Biochemist: Which surface of the target does the binder cover?

Structural biologist: The target is a thioredoxin from an unclassified Pseudomonas. The binder, a 68-residue minibinder, covers a largely hydrophobic patch formed by helical segments and the loops beside them. All structures and changes in binding here are computed, and none has been checked by experiment.

Biochemist: The target sequence is: MPLIPVHGLSDLRELLESTRRQHPSLLLVGSQQWPPCVELQPKIALLATVLPEIRFYAFNVDDYEEDFLHIPLMELFSARQIKYLPSQVLLPCNGEARVISTANVQEIEQELADMH

The starting binder is: MRRLSAATRRRIRELARRFRAVARDLGMEARLRVRRADPESNIVVIDIEFRWPGHNLWFRGRSVLRNR

This is the structural model for those sequences.
């Protein structure tokens, strides 16, 4: 299953602010212009194929929508403590989003195994 | 050069304040510049540049305001 792209600030905010979800999920935040993100993405895509119960989303900071609102995006990242690229946001079925900032796929896999 | 209205100046100051605050919160290197492309234009361009912590790439954004 491919990563589900998240387009736009409105959809990103809704994803990050919800505390009840049908599926445990992971949001990958990155850039195609930053080599650690480029190297991580295919590894996460592989995890998505072997963990079908988890929904995998991707937000690319390079992408812009009609309302290119860098300041509000940065404000959302600050409010959610997304301070590094790449970052992973764990989205449990019940509970707050939790950010981990690692390029290590084994750490990400362990965090997903511990997530409900 | 066409003069900026009080409302336009206030919007510019608000954007600059928000940008500087969030850049500080995120630990980013950040720059903001306000310019007019043409002295007779009512178009104000706000260029921002920022760099994520630990990155060597600058990202650039642009906001355009109309002077009323």
């Amino acid at each position: 299953m491919p990563l589900i792209p998240v387009h736009g600030l409105s959809d990103l905010r809704e994803l990050l602010e919800s505390t009840r979800r049908q599926h445990p999920s992971l949001l990958l935040v990155g850039s195609q212009q930053w080599p650690p993100c480029v190297e991580l993405q295919p590894k996460i895509a592989l995890l998505a194929t072997v963990l079908p119960e988890i929904r995998f989303y991707a937000f690319n900071v390079d992408d812009y929508e009609e309302d290119f609102l860098h300041i509000p995006l940065m404000e959302l990242f600050s409010a959610r403590q997304i301070k590094y690229l790449p970052s992973q946001v764990l989205l449990p079925c019940n509970g707050e989003a939790r950010v981990i900032s690692t390029a290590n796929v084994q750490e990400i896999e362990q965090e997903l195994a511990d997530m409900h | 050069m066409r003069r900026l209205s009080a409302a336009t100046r206030r919007r510019i100051r608000e954007l600059a304040r928000r940008f500087r605050a969030v850049a500080r919160d995120l630990g980013m290197e950040a720059r903001l510049r306000v310019r007019r492309a043409d002295p007779e234009s009512n178009i104000v361009v706000i260029d921002i540049e920022f760099r994520w912590p630990g990155h060597n790439l600058w990202f650039r954004g642009r906001s355009v305001l109309r002077n009323r």

How do they fit together?

Structural biologist: The binder's first helix lays R18, F19, V22 and L26 along the target's I71, M74, E75, F77 and S78. From its strands, F50 meets target H70 and M74, and F59 meets target V61. Its loop residues W52, H55 and L57 reach the target's Q33, W34, Y84 and L85. Each variant carries mutations in the binder and is compared with the template, the best design so far.

Biochemist: What does R36P/H55A/F59L do?

Structural biologist: Predicted affinity falls, and the variant has no reliable placement on the target. Alanine cannot make H55's hydrogen bond to target W34, leucine shrinks the side chain against target V61, and proline may disturb the first strand, away from the interface. Their shares cannot be separated.

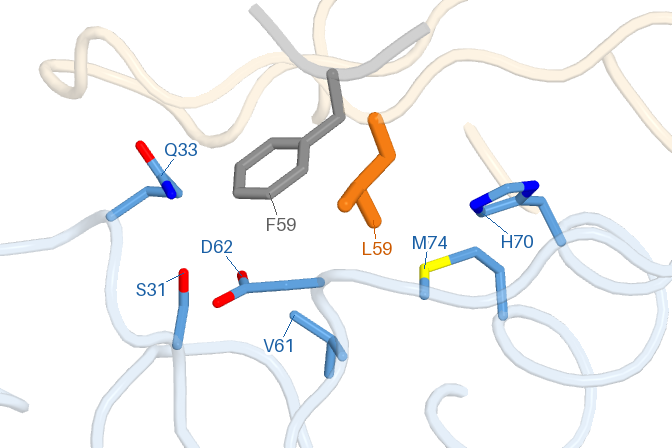
F59L is shown near target Q33, V61 and H70, with the old side chain gray, the new one orange and target residues blue. Here and below, any dashes link polar atoms that lie close in one sampled model; the description keeps to bonds found in a majority of the models.

Biochemist: And T8V/A23V/L57V?

Structural biologist: Predicted affinity rises sharply, and this becomes the template. V57 touches target Q33 as leucine did, position 8 stays clear of the target, and position 23 gives up a faint contact with target M74, which binder M28 now reaches. These small shifts hardly explain so large a gain, and no one mutation can be credited.

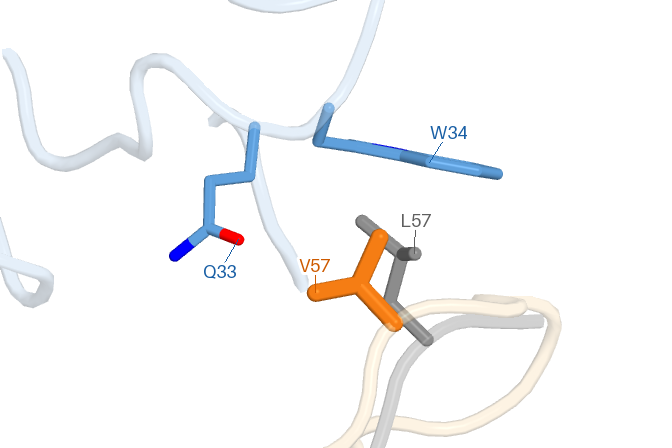
L57V is shown beside target Q33 and W34.

Biochemist: What about H55E/S63V?

Structural biologist: The predicted effect is strongly negative, leaving the pose uncertain. In the template, H55 rests against target W34 and L85, hydrogen-bonding to the former and to the latter's backbone. A negative charge may suit that greasy spot poorly, though the valine in the third strand could also contribute.

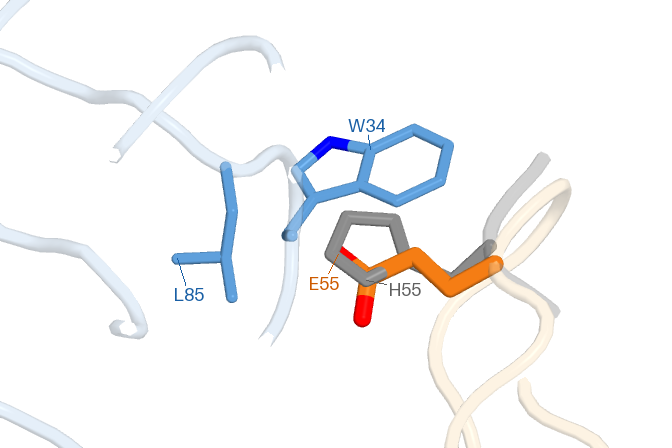
H55E is shown with target W34 and L85.

Biochemist: How does I46R/I48V/F59D fare?

Structural biologist: It is expected to reduce affinity greatly, and no dependable complex emerges. F59 lies against target S31 and V61, where aspartate would probably be a buried charge. I48 only grazes target H70 and I46 has no steady contact, so changes there might act through the binder's own sheet.

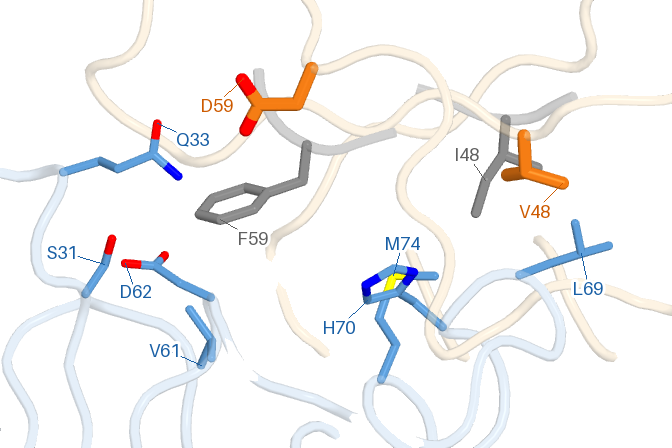
F59D and I48V are shown near target V61, L69 and H70, with the variant laid onto the template's pose.

Biochemist: What happens with L26Q/P53V/R60M?

Structural biologist: Predicted affinity falls steeply, with no trustworthy pose. L26 nestles among target M74, F77, S78 and K83, a site that probably prefers hydrocarbon to an amide. The variant also removes the proline touching target Y84 and an arginine at the fringe of target H70.

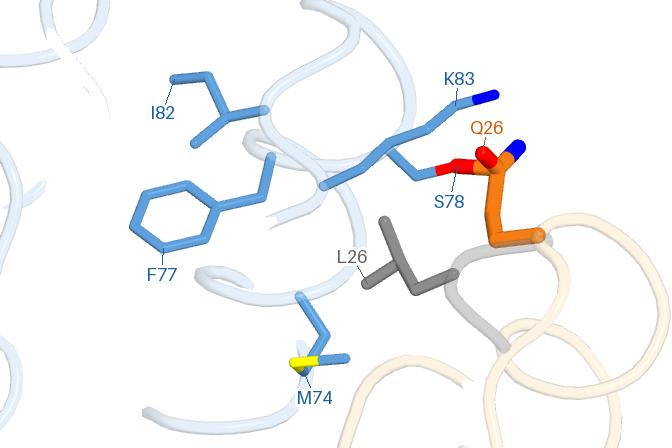
L26Q is shown among target M74, F77, S78 and K83.

Biochemist: And V8T/D25E/G61P?

Structural biologist: The predicted effect is negative. E25 keeps the aspartate's hydrogen bond to target S78, T8 remains off the interface, and binder P61 fits against target Y64 and H70. Although other contacts appear too, L26 loses target F77 and H55 loses its bond to the backbone of target L85. Perhaps the proline shifts the strand and unsettles the fit.

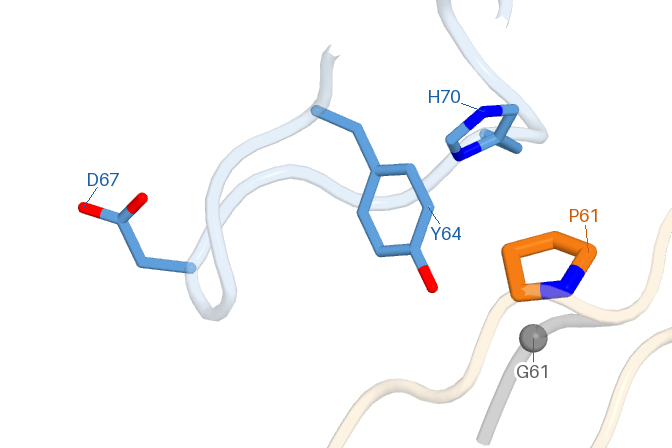
G61P is shown near target Y64, D67 and H70.

Biochemist: What of F19Y/L26E/I48V?

Structural biologist: Predicted affinity drops a long way, and the binder's position becomes unclear. Glutamate brings charge to L26's hydrophobic site, while tyrosine adds a hydroxyl to the ring lying on target I71 and M74. Either could be costly, and the shortened residue 48 cannot be excluded.

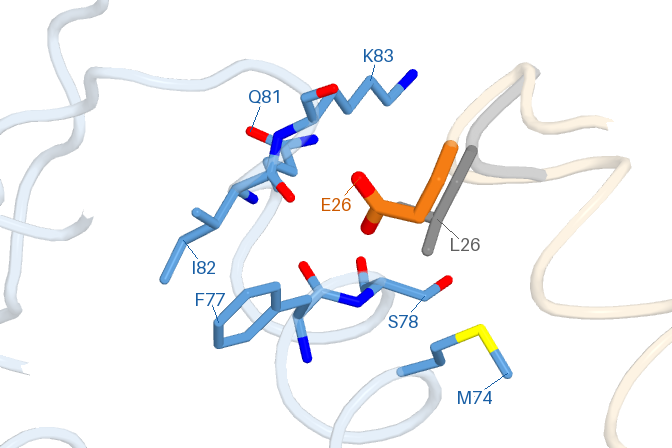
L26E is shown near target M74, F77 and K83, with the variant laid onto the template's pose.

Biochemist: How about F19M/F59V?

Structural biologist: This pair is expected to reduce affinity substantially. M19 only skims target I71 and leaves M74, while V59 keeps target V61 and exchanges S31 for H70. Binder I48, F50 and W52 pick up contacts, but L26 loses target M74 and H55 its bond to target L85. The smaller side chains may leave the center of the interface underfilled.

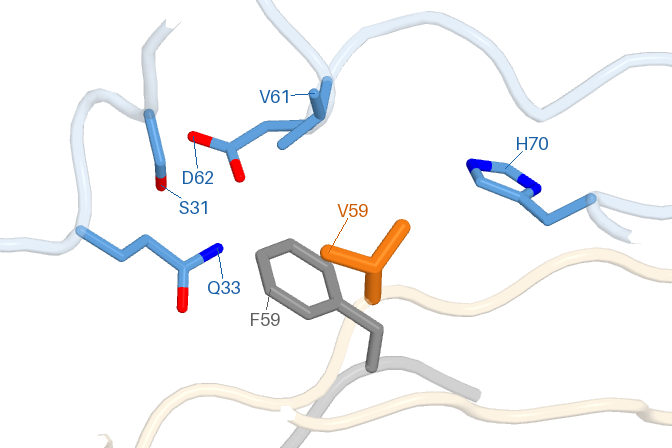
F59V is shown near target S31, V61 and H70.

Biochemist: What does I48T/F59L give?

Structural biologist: Predicted affinity rises, and both mutations enter the template. Where isoleucine merely brushed target H70, T48 lies against target L69 and hydrogen-bonds to its backbone, something a hydrocarbon side chain cannot do. L59 touches target V61 and H70, and W52 now reaches target M74. F59L also appeared in the first variant, so its merit may depend on the accompanying mutations.

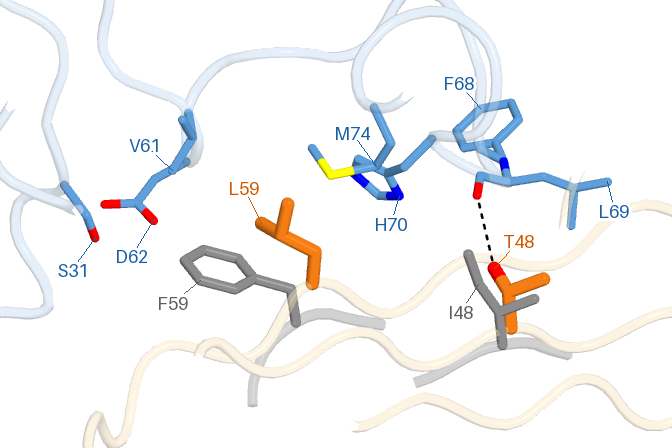
F59L and I48T are shown with target V61, L69 and H70.

Biochemist: And L15R/L59A/R60E?

Structural biologist: The predicted effect is heavily negative, with no settled binding mode. Arginine replaces a helix leucine resting on target L69, alanine removes most of the side chain against target V61 and H70, and position 60 reverses charge. Lost hydrophobic contact is a plausible cause.

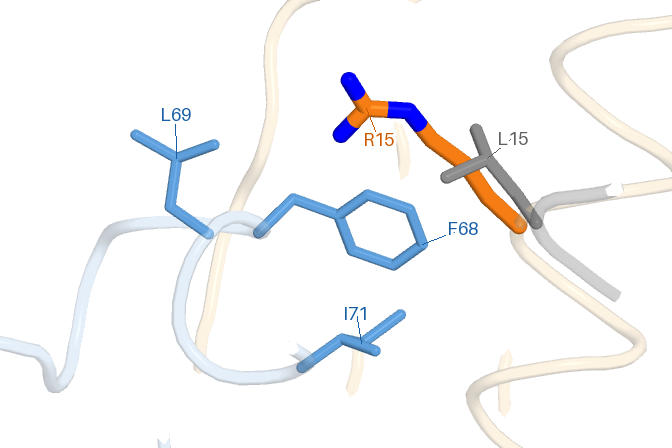
L15R is shown near target F68, L69 and I71.

Biochemist: What comes of L26D/R62K?

Structural biologist: Predicted affinity falls markedly, and the pose is unreliable. R62 bonds to target F68 backbone to backbone, which lysine could also do. Suspicion therefore rests on aspartate, since all three variants with a polar residue 26 fare badly, though none changes it alone.

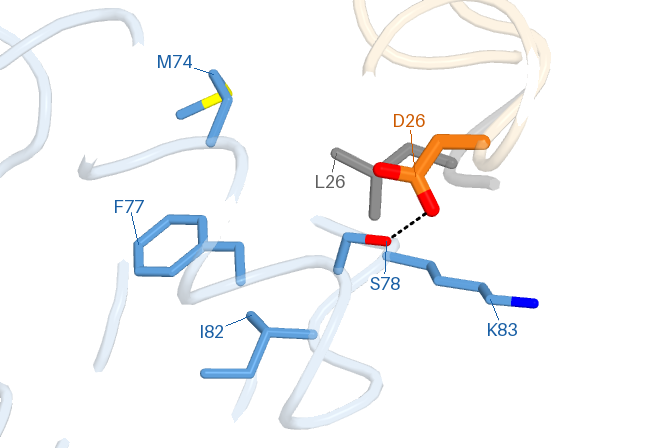
L26D is shown among target M74, F77, S78 and K83.

Biochemist: How does F50D/L59K compare?

Structural biologist: It is expected to reduce affinity severely, and the complex is poorly defined. F50 covers target H70 and M74, and L59 covers target V61 and H70. Both become charged, and shielding charges from water is generally expensive.

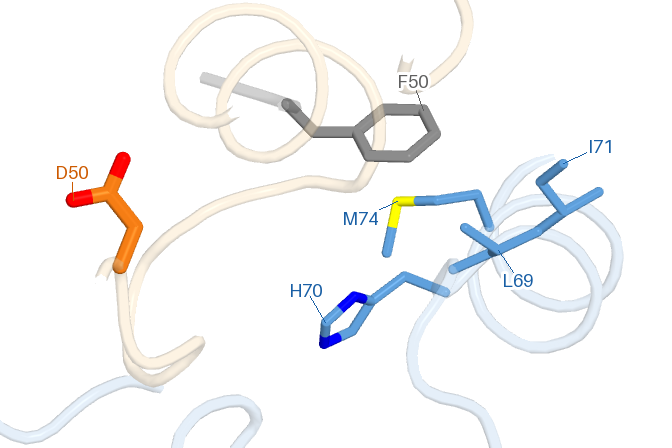
F50D is shown near target H70, I71 and M74, with the variant laid onto the template's pose.

Biochemist: And F50W/H55F/R60W?

Structural biologist: Predicted affinity is essentially unchanged, so the template stays. W50 keeps target H70 and M74, adds I71 and hydrogen-bonds to the backbone of target L69. F55 still touches target W34 and L85 but loses the hydrogen bond, and W60 remains peripheral. There seems to be room for these rings, and gains and losses may cancel.

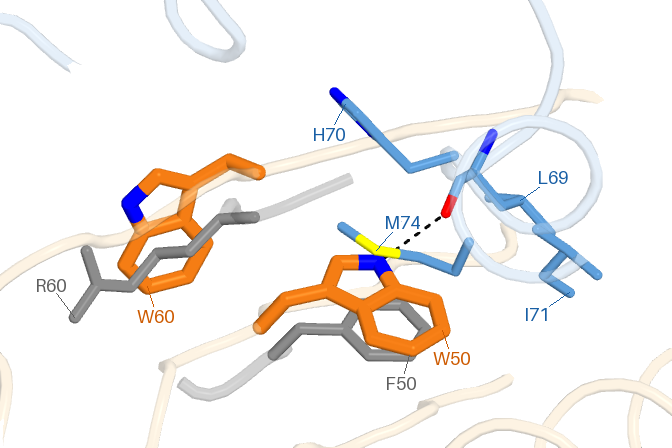
F50W and R60W are shown near target L69, H70, I71 and M74.

Biochemist: What about R18Y/S63V?

Structural biologist: Predicted affinity falls sharply, without a credible pose. R18 lies along target I71 and forms a salt bridge with target E75, which tyrosine cannot replace. S63 now sits against target L69, where a branched valine might crowd the fit.

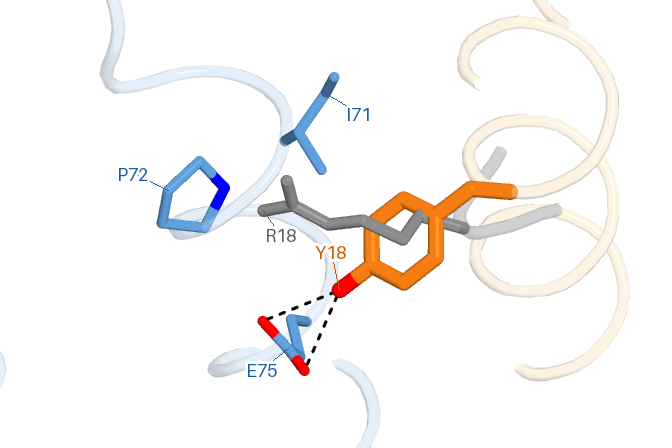
R18Y is shown with target I71, P72 and E75.

Biochemist: And V22I/F50H/R60L?

Structural biologist: The predicted effect is very negative, and the binder finds no convincing placement. Isoleucine adds bulk where V22 meets target M74 and E75, while histidine puts a smaller, more polar ring over target H70 and M74. Either might hurt, as might replacing R60.

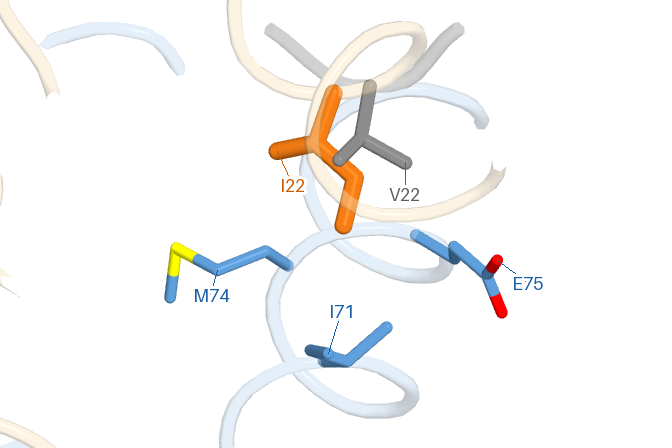
V22I is shown beside target I71, M74 and E75.

Biochemist: What does R18N/D25R/I46V do?

Structural biologist: It is expected to reduce affinity greatly, again leaving the pose in doubt. Asparagine cannot form the salt bridge to target E75, arginine replaces the aspartate bonded to target S78, and valine shortens a side chain that now touches target L69.

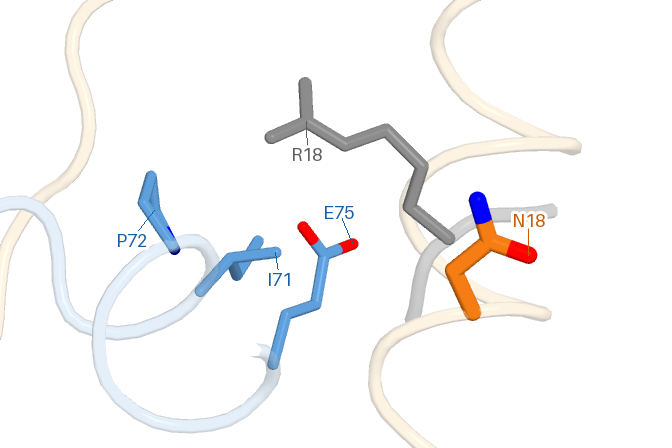
R18N is shown near target I71, P72 and E75.

Biochemist: And R18N/R60L?

Structural biologist: Predicted affinity again falls far, with no reliable pose, even with D25 and I46 intact. R60 scarcely meets the target and can become tryptophan in a neutral variant, so the lost R18 salt bridge is the likelier cause. Still, both variants carrying R60L do poorly.

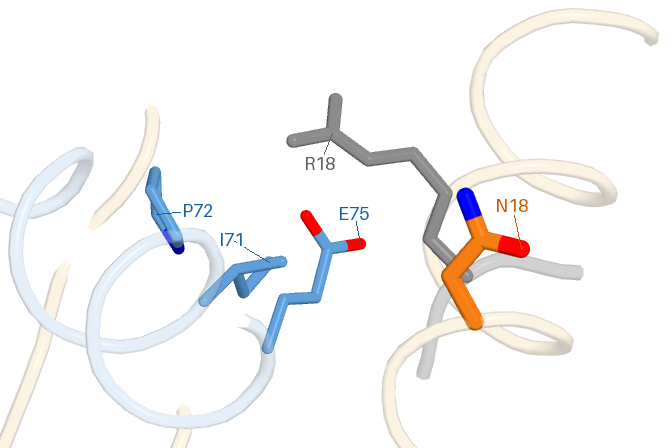
R18N is shown with target I71, P72 and E75.

Biochemist: How does H55Q/W58T/S63A fare?

Structural biologist: The predicted effect is positive, making this the template. Q55 stays against target W34 and L85, trading histidine's hydrogen bond to W34 for one to the L85 backbone. W58 had no steady contact, whereas T58 forms a backbone hydrogen bond to target Q33. A63 keeps target L69, and V57 gains target L85. The loop and strand seem to seat more closely, though the credit cannot be divided.

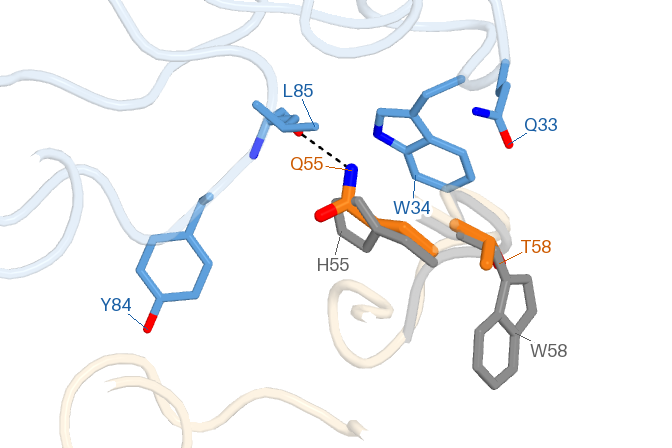
H55Q and W58T are shown with target Q33, W34, Y84 and L85.

Biochemist: And Q55W/V57T?

Structural biologist: Predicted affinity falls. W55 still touches target W34 and L85 but lacks the backbone hydrogen bond. T57 bonds to the backbone of target Q33, yet gives up valine's contacts with target S31, W34 and L85, and T58 loses its bond to Q33. The new polar contact apparently does not repay those losses.

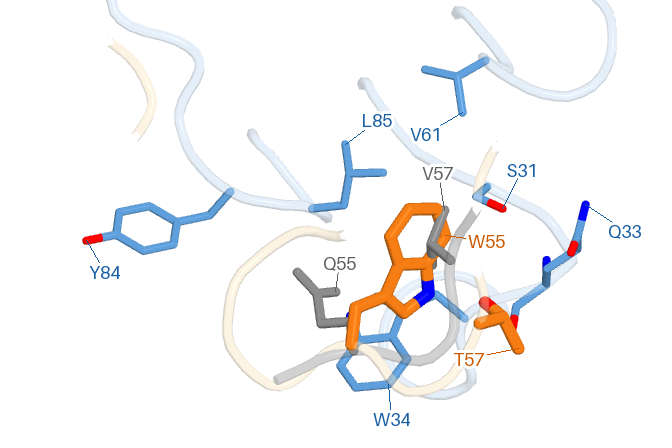
Q55W and V57T are shown near target S31, Q33, W34 and L85.

Biochemist: Which design comes out best overall?

Structural biologist: The one carrying T8V/A23V/I48T/H55Q/L57V/W58T/F59L/S63A. Its predicted affinity is far above the starting binder's, and its interface is modelled with confidence.

Its sequence is: MRRLSAAVRRRIRELARRFRAVVRDLGMEARLRVRRADPESNIVVIDTEFRWPGQNVTLRGRAVLRNR

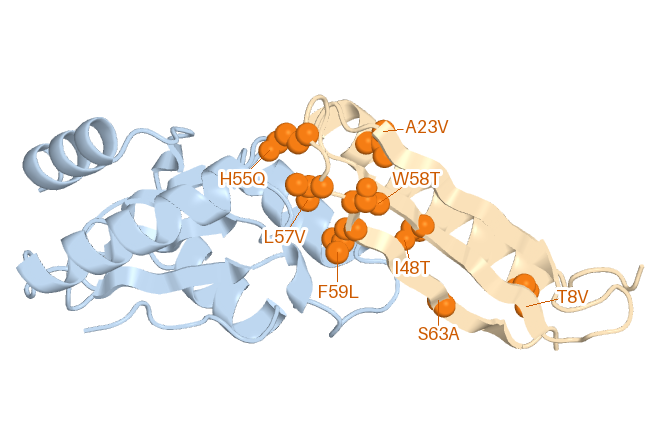
The whole final complex is shown with the target pale blue, the binder pale orange and side chains that differ from the start as orange spheres.

Biochemist: So what does this target want from a binder?

Structural biologist: The predictions favor hydrophobic cover around target M74 and F77, supplied by binder V22, L26, M28, W52 and a large aromatic at 50, with F19 retained. Binder L59 suits target V61 and H70, V57 suits the target's Q33, W34 and L85 loops, and L15, I46 and a small residue 63 cover target L69.

Around that core they favor well-placed polar groups: R18 for target E75, D25 for target S78, and T48 and Q55 for the backbones of target L69 and L85. The binder's own backbone at 58 and 62 bonds to target Q33 and F68.

They disfavor polar residues at binder position 26, charges at 15, 50, 55 or 59, residues smaller than leucine at 59, valine at 48 or 63, and loss of R18. Since every variant combines mutations, these preferences are inferred from patterns across variants.